Biochemist: The target is a NUDIX family hydrolase from Oesophagostomum dentatum: MNTITAKNPERINGVYVIARLRSEGETYFVFNKQYRIPTGSWTLEFPGGVQEMGESSTEAGLRELKEETGYAAAAVLLSSSGRQTTMPSRLNDTARHVVAEIDGDAAINSFPKQHLDDAEMSKVVLIKESQLLSTIQSLEKELDIASNVYTFAIGYTMRNL

The starting minibinder is: DSPMRTFLQEQLIDMLSQLPRFIAKTKKEQKEKGDSDSGEVKFSPEERELLSENLEEIVKAIKKLKKAIEKEKQQ

The two are predicted to dock like this:
């Protein structure tokens, strides 16, 4: 049992973006395949990052989407408003989710350019909506899948059963 | 080999693959509008700016890959 006066690390407010991209009549979900130095492995993740001081979660999500994938969103459909945790037994992080729509045929999205730090390795991955779970099940044979990504794919598939 | 060098190679290939897709899309749009049938692709001012920006990014990516290759040779 921890006392209220125990030192708590500063809470980090994370944001993830569930981005749906329409292009030439097909619908995709947008992910990053991110190299993680501590594990020496690649992970399939939603675009996302740390919410900065003075940003709304929507603003942070759109900024991170643009930075990490190069795509500009056409609309935001939903933003989670409460506190969501990641691993509360080990981490004091929160993670909000923003749902966005991308017009992949818009001129601004013709040459999406990531703005990565020099040491960062991240590749944009588009997965067809109709093959979301099956594609993730194939990819997990060769890379780690973030738990929120896998959970989303299961939930999305369950809705369409 | 180095994961960074491999990543930079894949990034460059992806960037290069975007050019033919952009040109093909522009040709298709001009054909559907009934514009010139000379086979010549005319880019709008906006499209020319997008191409120019993309070419600048390709040059940057080539330079990064070259540096990564040179670093591997020194190891």
């Amino acid at each position: 049992m921890n006392t209220i006066t125990a030192k708590n690390p500063e809470r980090i407010n994370g944001v993830y973006v569930i981005a749906r991209l329409r292009s030439e009549g097909e619908t995709y979900f947008v992910f990053n395949k991110q190299y993680r130095i501590p594990t020496g492995s690649w992970t399939l993740e939603f675009p996302g990052g740390v919410q900065e001081m003075g940003e709304s979660s929507t603003e942070a999500g759109l900024r991170e989407l643009k930075e990490e994938t190069g795509y500009a969103a056409a609309a935001v459909l939903l933003s989670s408003s409460g506190r969501q945790t990641t691993m509360p037994s080990r981490l004091n992080d929160t993670a909000r989710h923003v749902v966005a729509e991308i017009d992949g045929d818009a001129a601004i999205n013709s040459f999406p350019k990531q703005h990565l730090d020099d040491a960062e390795m991240s590749k944009v991955v588009l997965i067809k909506e109709s093959q979301l779970l099956s594609t993730i099940q194939s990819l997990e044979k060769e890379l780690d899948i973030a738990s929120n990504v896998y959970t989303f794919a299961i939930g999305y598939t369950m809705r369409n059963l | 080999d180095s994961p960074m060098r491999t990543f930079l190679q894949e990034q460059l290939i992806d960037m290069l693959s975007q050019l033919p897709r952009f040109i093909a899309k522009t040709k298709k749009e001009q054909k559907e509008k009934g514009d010139s049938d000379s086979g010549e692709v005319k880019f709008s001012p906006e499209e020319r700016e997008l191409l120019s920006e993309n070419l600048e990014e390709i040059v940057k990516a080539i330079k990064k890959l070259k540096k990564a290759i040179e670093k591997e040779k020194q190891q």

Structural biologist: All structures and binding outcomes here are computed, not measured.

Biochemist: Gain, loss or no change from methionine in place of the binder's Phe7 and leucine in place of Gln11?

Structural biologist: A predicted loss. On helix 1, Phe7 rests against target Leu116, Met121 and Ser122, while Gln11 grazes target Gln114 and Leu116. The variant has no reliable placement, leaving the cause unclear.

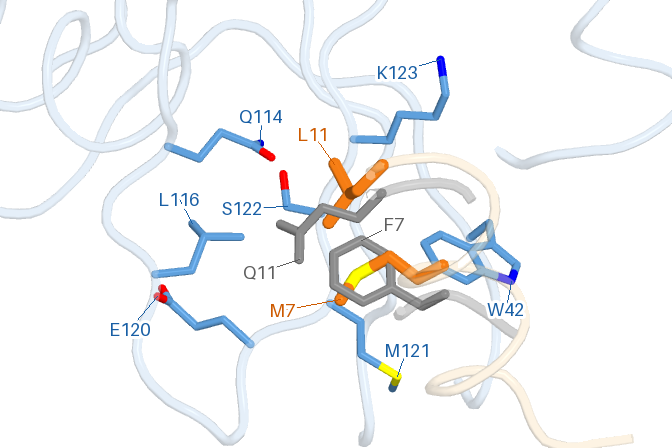
Methionine and leucine in place of Phe7 and Gln11 near target Leu116 and Met121, with old side chains gray, new ones orange and target residues blue. The close-ups each come from a single predicted structure, whose polar contacts are dashed; some don't hold up in repeat predictions, and the text doesn't count them.

Biochemist: Should I worry about phenylalanine in place of Leu19, asparagine in place of Leu50 and arginine in place of Glu57?

Structural biologist: Yes, predicted binding worsens greatly, with no dependable docking. Both leucines cover target Phe111, and Glu57, on helix 2, pairs with target Lys113. Asparagine may spoil the hydrophobic cover, and arginine may repel the lysine.

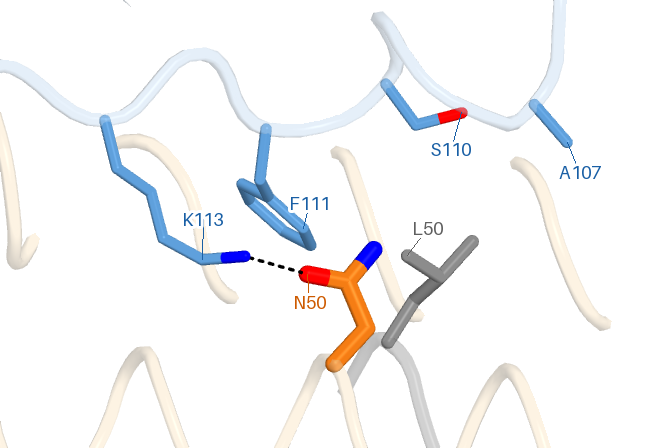
Asparagine in place of Leu50, near target Ala107 and Phe111.

Biochemist: What is expected from arginine in place of Phe7, glutamate in place of Lys25 and methionine in place of Leu51?

Structural biologist: Much diminished predicted binding, and no trustworthy arrangement. The original residues respectively touch target Met121, hydrogen-bond to target Asp105's backbone and meet target Phe111. Charge beside methionine, or acid beside aspartate, could be unfavorable.

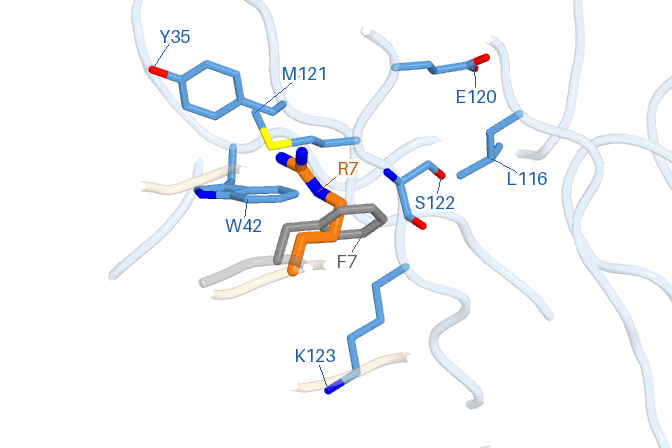
Arginine in place of Phe7, overlaid on the incumbent's pose near target Leu116 and Met121.

Biochemist: With arginine in place of Lys28 and histidine in place of Asn54, how does binding compare?

Structural biologist: It is modelled as tighter, making this the incumbent. Unlike lysine, Arg28 on helix 1 forms a salt bridge with target Glu24, perhaps through longer reach. His54 on helix 2 keeps asparagine's contact with target Phe111. Binder Pro3 and Phe7 release target Met121 and Leu116, respectively.

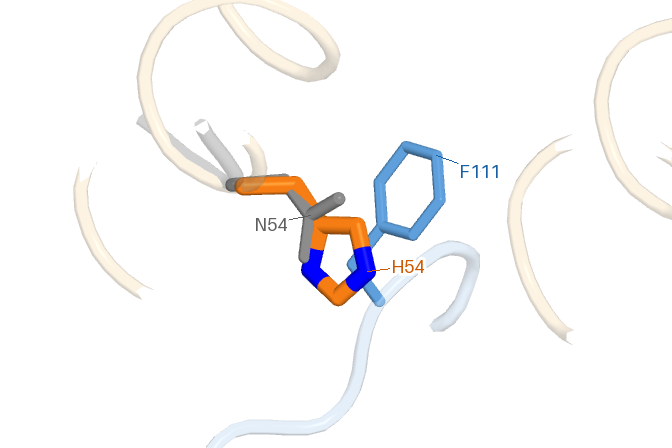
Histidine in place of Asn54, beside target Phe111.

Biochemist: Do leucine in place of Phe7, isoleucine in place of Glu46 and tyrosine in place of Leu50 weaken or strengthen the grip?

Structural biologist: They are predicted to weaken it. Leu7 trades target Ser122 for Trp42, and position 46 stops brushing target Ala107. Tyr50 adds target Ile108, and binder Gln11 bonds to target Ser122's backbone, so added contacts need not mean improvement.

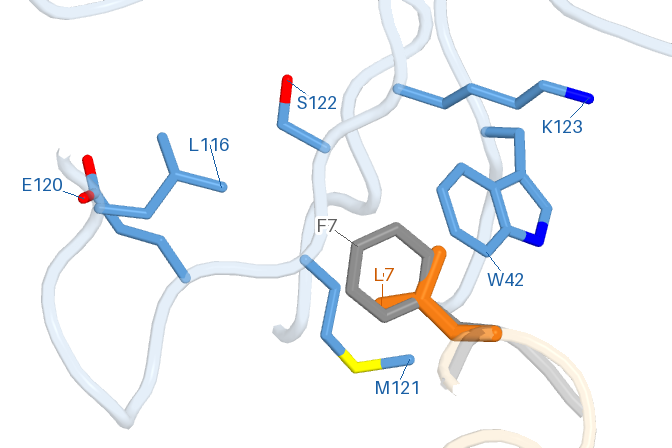
Leucine in place of Phe7, near target Trp42 and Met121.

Biochemist: Stronger or weaker with methionine in place of Phe22 and tyrosine in place of Leu50?

Structural biologist: Far weaker in the prediction, without a credible placement. Phe22 and Leu50 meet target Phe111 from different helices, so reshaping both may disrupt its pocket.

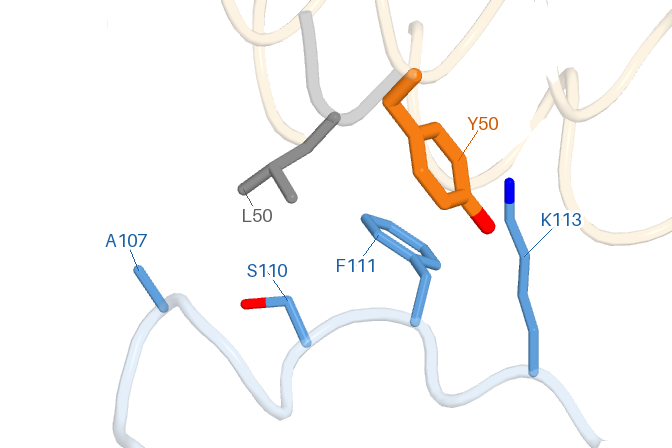
Tyrosine in place of Leu50, near target Ala107 and Phe111.

Biochemist: Gain, loss or no change from tyrosine in place of Phe7, arginine in place of Gln18 and lysine in place of Arg48?

Structural biologist: A computed gain, and all three carry forward. Tyr7 keeps the ring's packing and adds a hydrogen bond to target Ser122's backbone. Gln18 simply touches target Phe111; Arg18, rich in donors, also meets target Pro112 and hydrogen-bonds to Tyr71 and Ser110's backbone. Position 48 stays unengaged, while binder Glu10 gains a salt bridge with target Lys123. The credit cannot be divided.

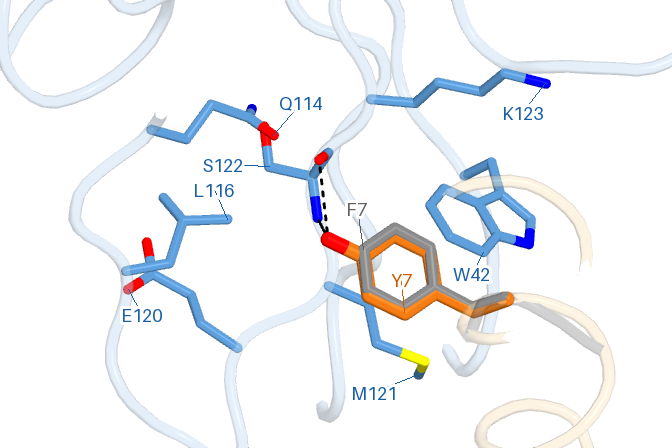
Tyrosine in place of Phe7, near target Met121 and Ser122.

Biochemist: Should I worry about glutamine in place of Thr6, tryptophan in place of Arg21 and alanine in place of Lys31?

Structural biologist: No, predicted binding is about the same, so the incumbent stays. Of these previously unengaged helix 1 positions, only Trp21 makes contact, touching target Ser110 and hydrogen-bonding to target Glu24. Binder Arg18 swaps its bond to target Tyr71 for one to Asn109's backbone.

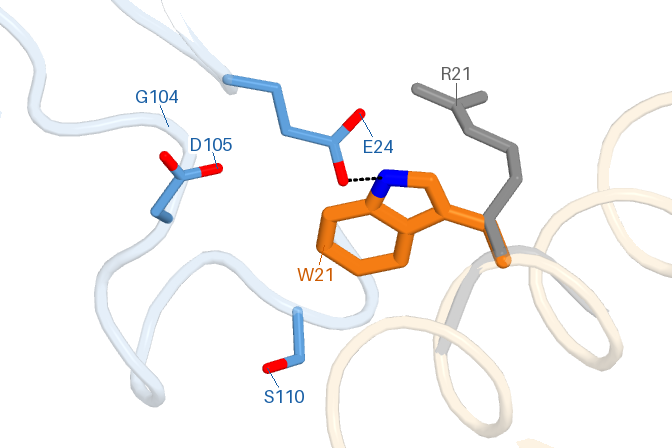
Tryptophan in place of Arg21, near target Glu24 and Ser110.

Biochemist: What is expected from methionine in place of Arg18 and isoleucine in place of Phe22?

Structural biologist: Diminished binding is expected. Both keep their packing partners along target Ser110 to Pro112, but methionine cannot supply arginine's hydrogen bonds, which plausibly contributes.

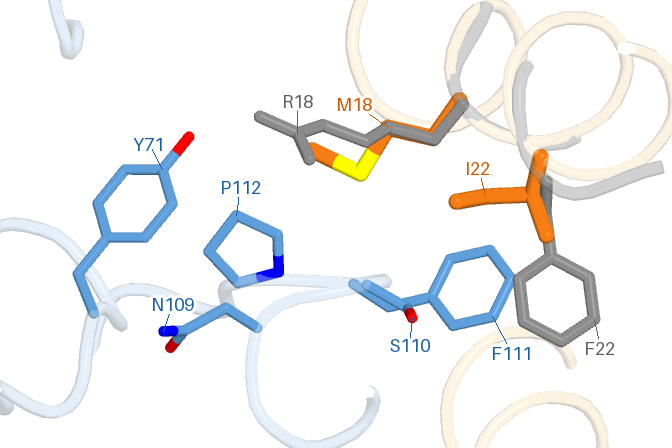
Methionine and isoleucine in place of Arg18 and Phe22, near target Tyr71 and Phe111.

Biochemist: How does the variant with methionine in place of Phe22 and threonine in place of His54 compare with the incumbent?

Structural biologist: Its modelled binding is much weaker. Met22 keeps target Phe111 but loses Ser110, and the shorter Thr54 leaves Phe111, probably loosening its enclosure. Binder Arg18's hydrogen bonds shift to the backbone of target Phe111 and Pro112.

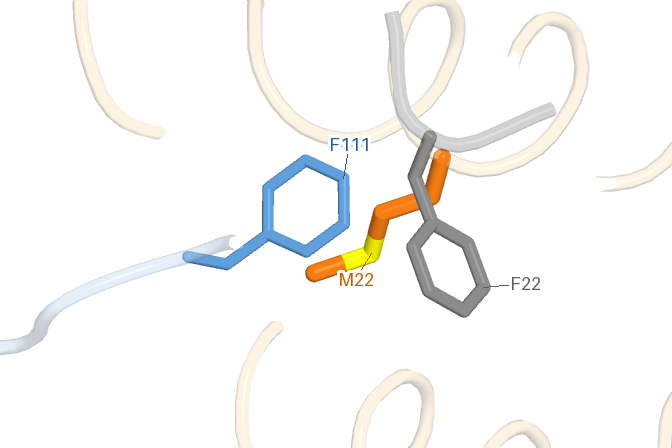
Methionine in place of Phe22 beside target Phe111, with the incumbent overlaid on the variant's pose.

Biochemist: Do serine in place of Tyr7 and lysine in place of Arg28 weaken or strengthen the grip?

Structural biologist: They sharply weaken the predicted grip. Serine, apparently too short, loses target Met121 and Ser122, while Lys28 gives up the bridge to target Glu24. Binder Gln11 also loses a hydrogen bond to target Gln114.

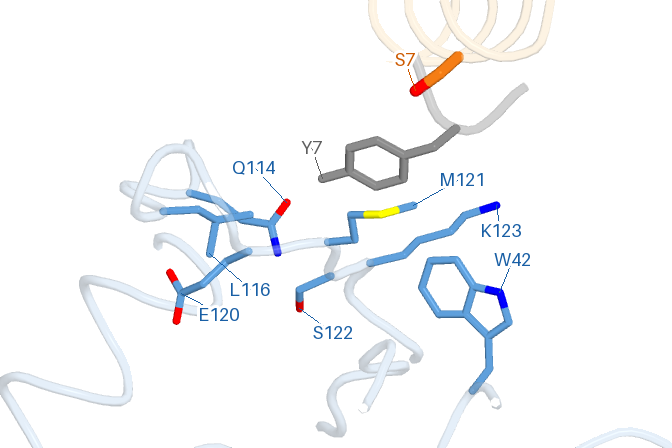
Serine in place of Tyr7, near target Met121 and Ser122.

Biochemist: Stronger or weaker with tryptophan in place of both Phe22 and Leu50, and methionine in place of Leu51?

Structural biologist: Far weaker, as computed, and no convincing complex emerges. The original residues all surround target Phe111, where the bulky indole rings may not fit.

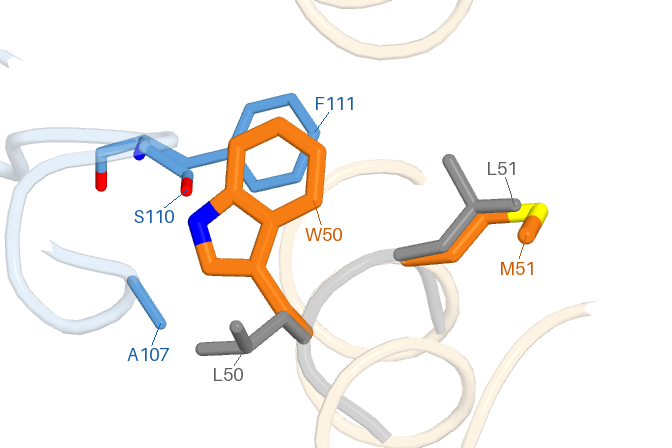
Tryptophan and methionine in place of Leu50 and Leu51, overlaid on the incumbent's pose near target Phe111.

Biochemist: Gain, loss or no change from leucine in place of Phe22 and alanine in place of Glu57?

Structural biologist: A large predicted loss. Leu22 retains target Phe111 but not Ser110. Ala57 still touches target Lys113 but has no charge for the salt bridge. Either could matter.

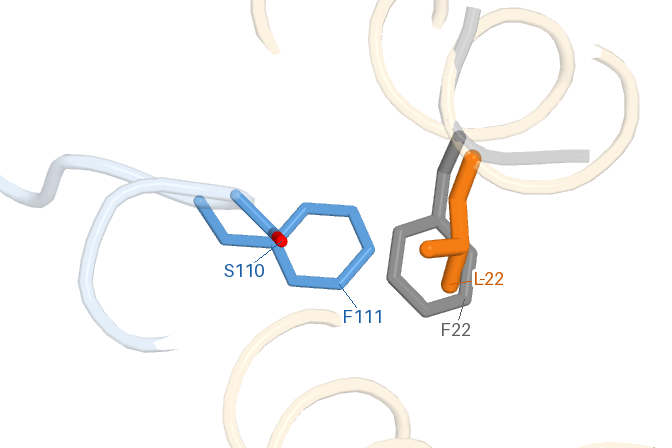
Leucine in place of Phe22, near target Ser110 and Phe111.

Biochemist: Should I worry about methionine in place of Glu10, lysine in place of Arg18 and phenylalanine in place of Leu50?

Structural biologist: Yes, expected binding is far worse, although Phe50 adds target Ile108. Met10 forfeits the bridge to target Lys123. Lys18 keeps arginine's packing without its hydrogen bonds, suggesting that positive charge alone is insufficient.

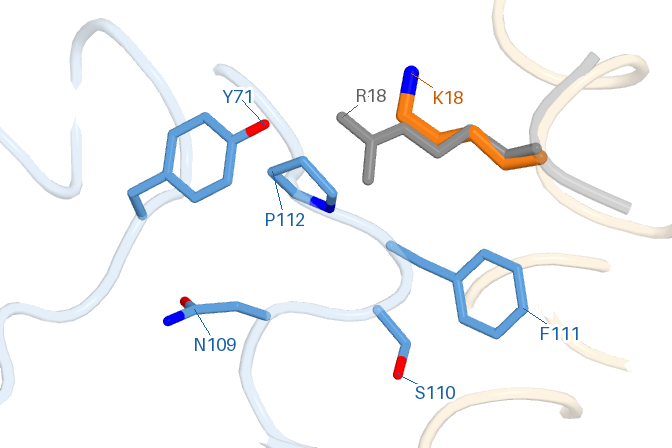
Lysine in place of Arg18, near target Tyr71, Ser110 and Phe111.

Biochemist: What is expected from glutamine in place of Asp1, lysine in place of Glu49 and glutamate in place of Lys66?

Structural biologist: Improved predicted binding, making this the incumbent. Position 1 lies in a loop and the others on helix 2. None steadily touches the target before or after, so contacts don't explain the gain.

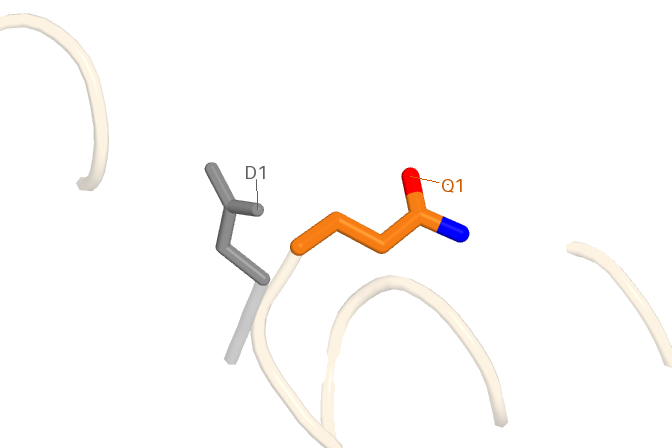
Glutamine in place of Asp1, with no target residue nearby.

Biochemist: How does binding compare with methionine in place of Gln11, tryptophan in place of Arg21 and glutamate in place of Val59?

Structural biologist: It is modelled as about equal, so the incumbent stands. Met11 exchanges the hydrogen bond to target Gln114 for packing against Lys123, Trp21 meets target Ser110, and position 59 remains unengaged. Binder Arg18 gains target Asn109's backbone but loses Tyr71 and Pro112, so the changes may cancel.

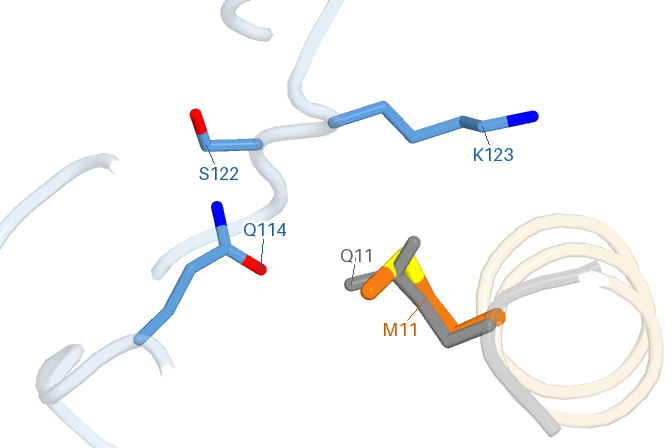
Methionine in place of Gln11, near target Gln114 and Lys123.

Biochemist: Which design is best overall?

Structural biologist: The one carrying Gln1, Tyr7, Arg18, Arg28, Lys48, Lys49, His54 and Glu66, confidently modelled and predicted to bind far better than the start: QSPMRTYLQEQLIDMLSRLPRFIAKTKREQKEKGDSDSGEVKFSPEEKKLLSEHLEEIVKAIKKLEKAIEKEKQQ

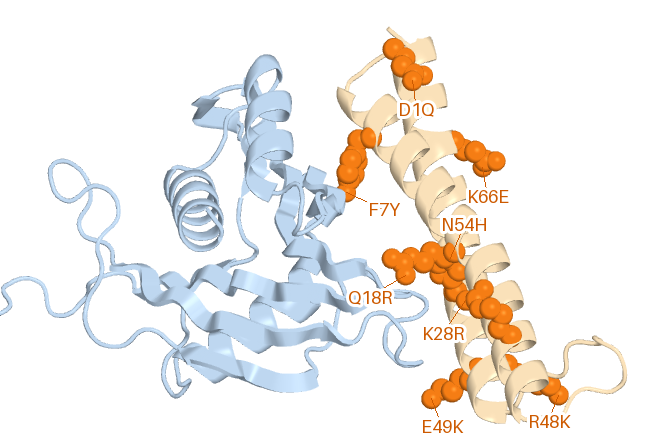
The final complex, target pale blue and binder pale orange, with substituted side chains as orange spheres.

Biochemist: What does this target want from a binder?

Structural biologist: The predictions favor a snug, largely hydrophobic pocket for target Phe111, built from binder Leu19, Phe22, Leu50, Leu51 and His54, with Arg18 hydrogen-bonding alongside. They favor an aromatic ring at binder position 7 against target Met121, with tyrosine also bonding to Ser122's backbone. Complementary charges complete the site: binder Glu10, Arg28 and Glu57 pair with target Lys123, Glu24 and Lys113, respectively.

They disfavor replacing Phe22 or Arg18, putting aromatic or polar residues at position 50, removing the ring at position 7 and breaking those salt bridges. Because every variant combines substitutions, each preference remains an inference.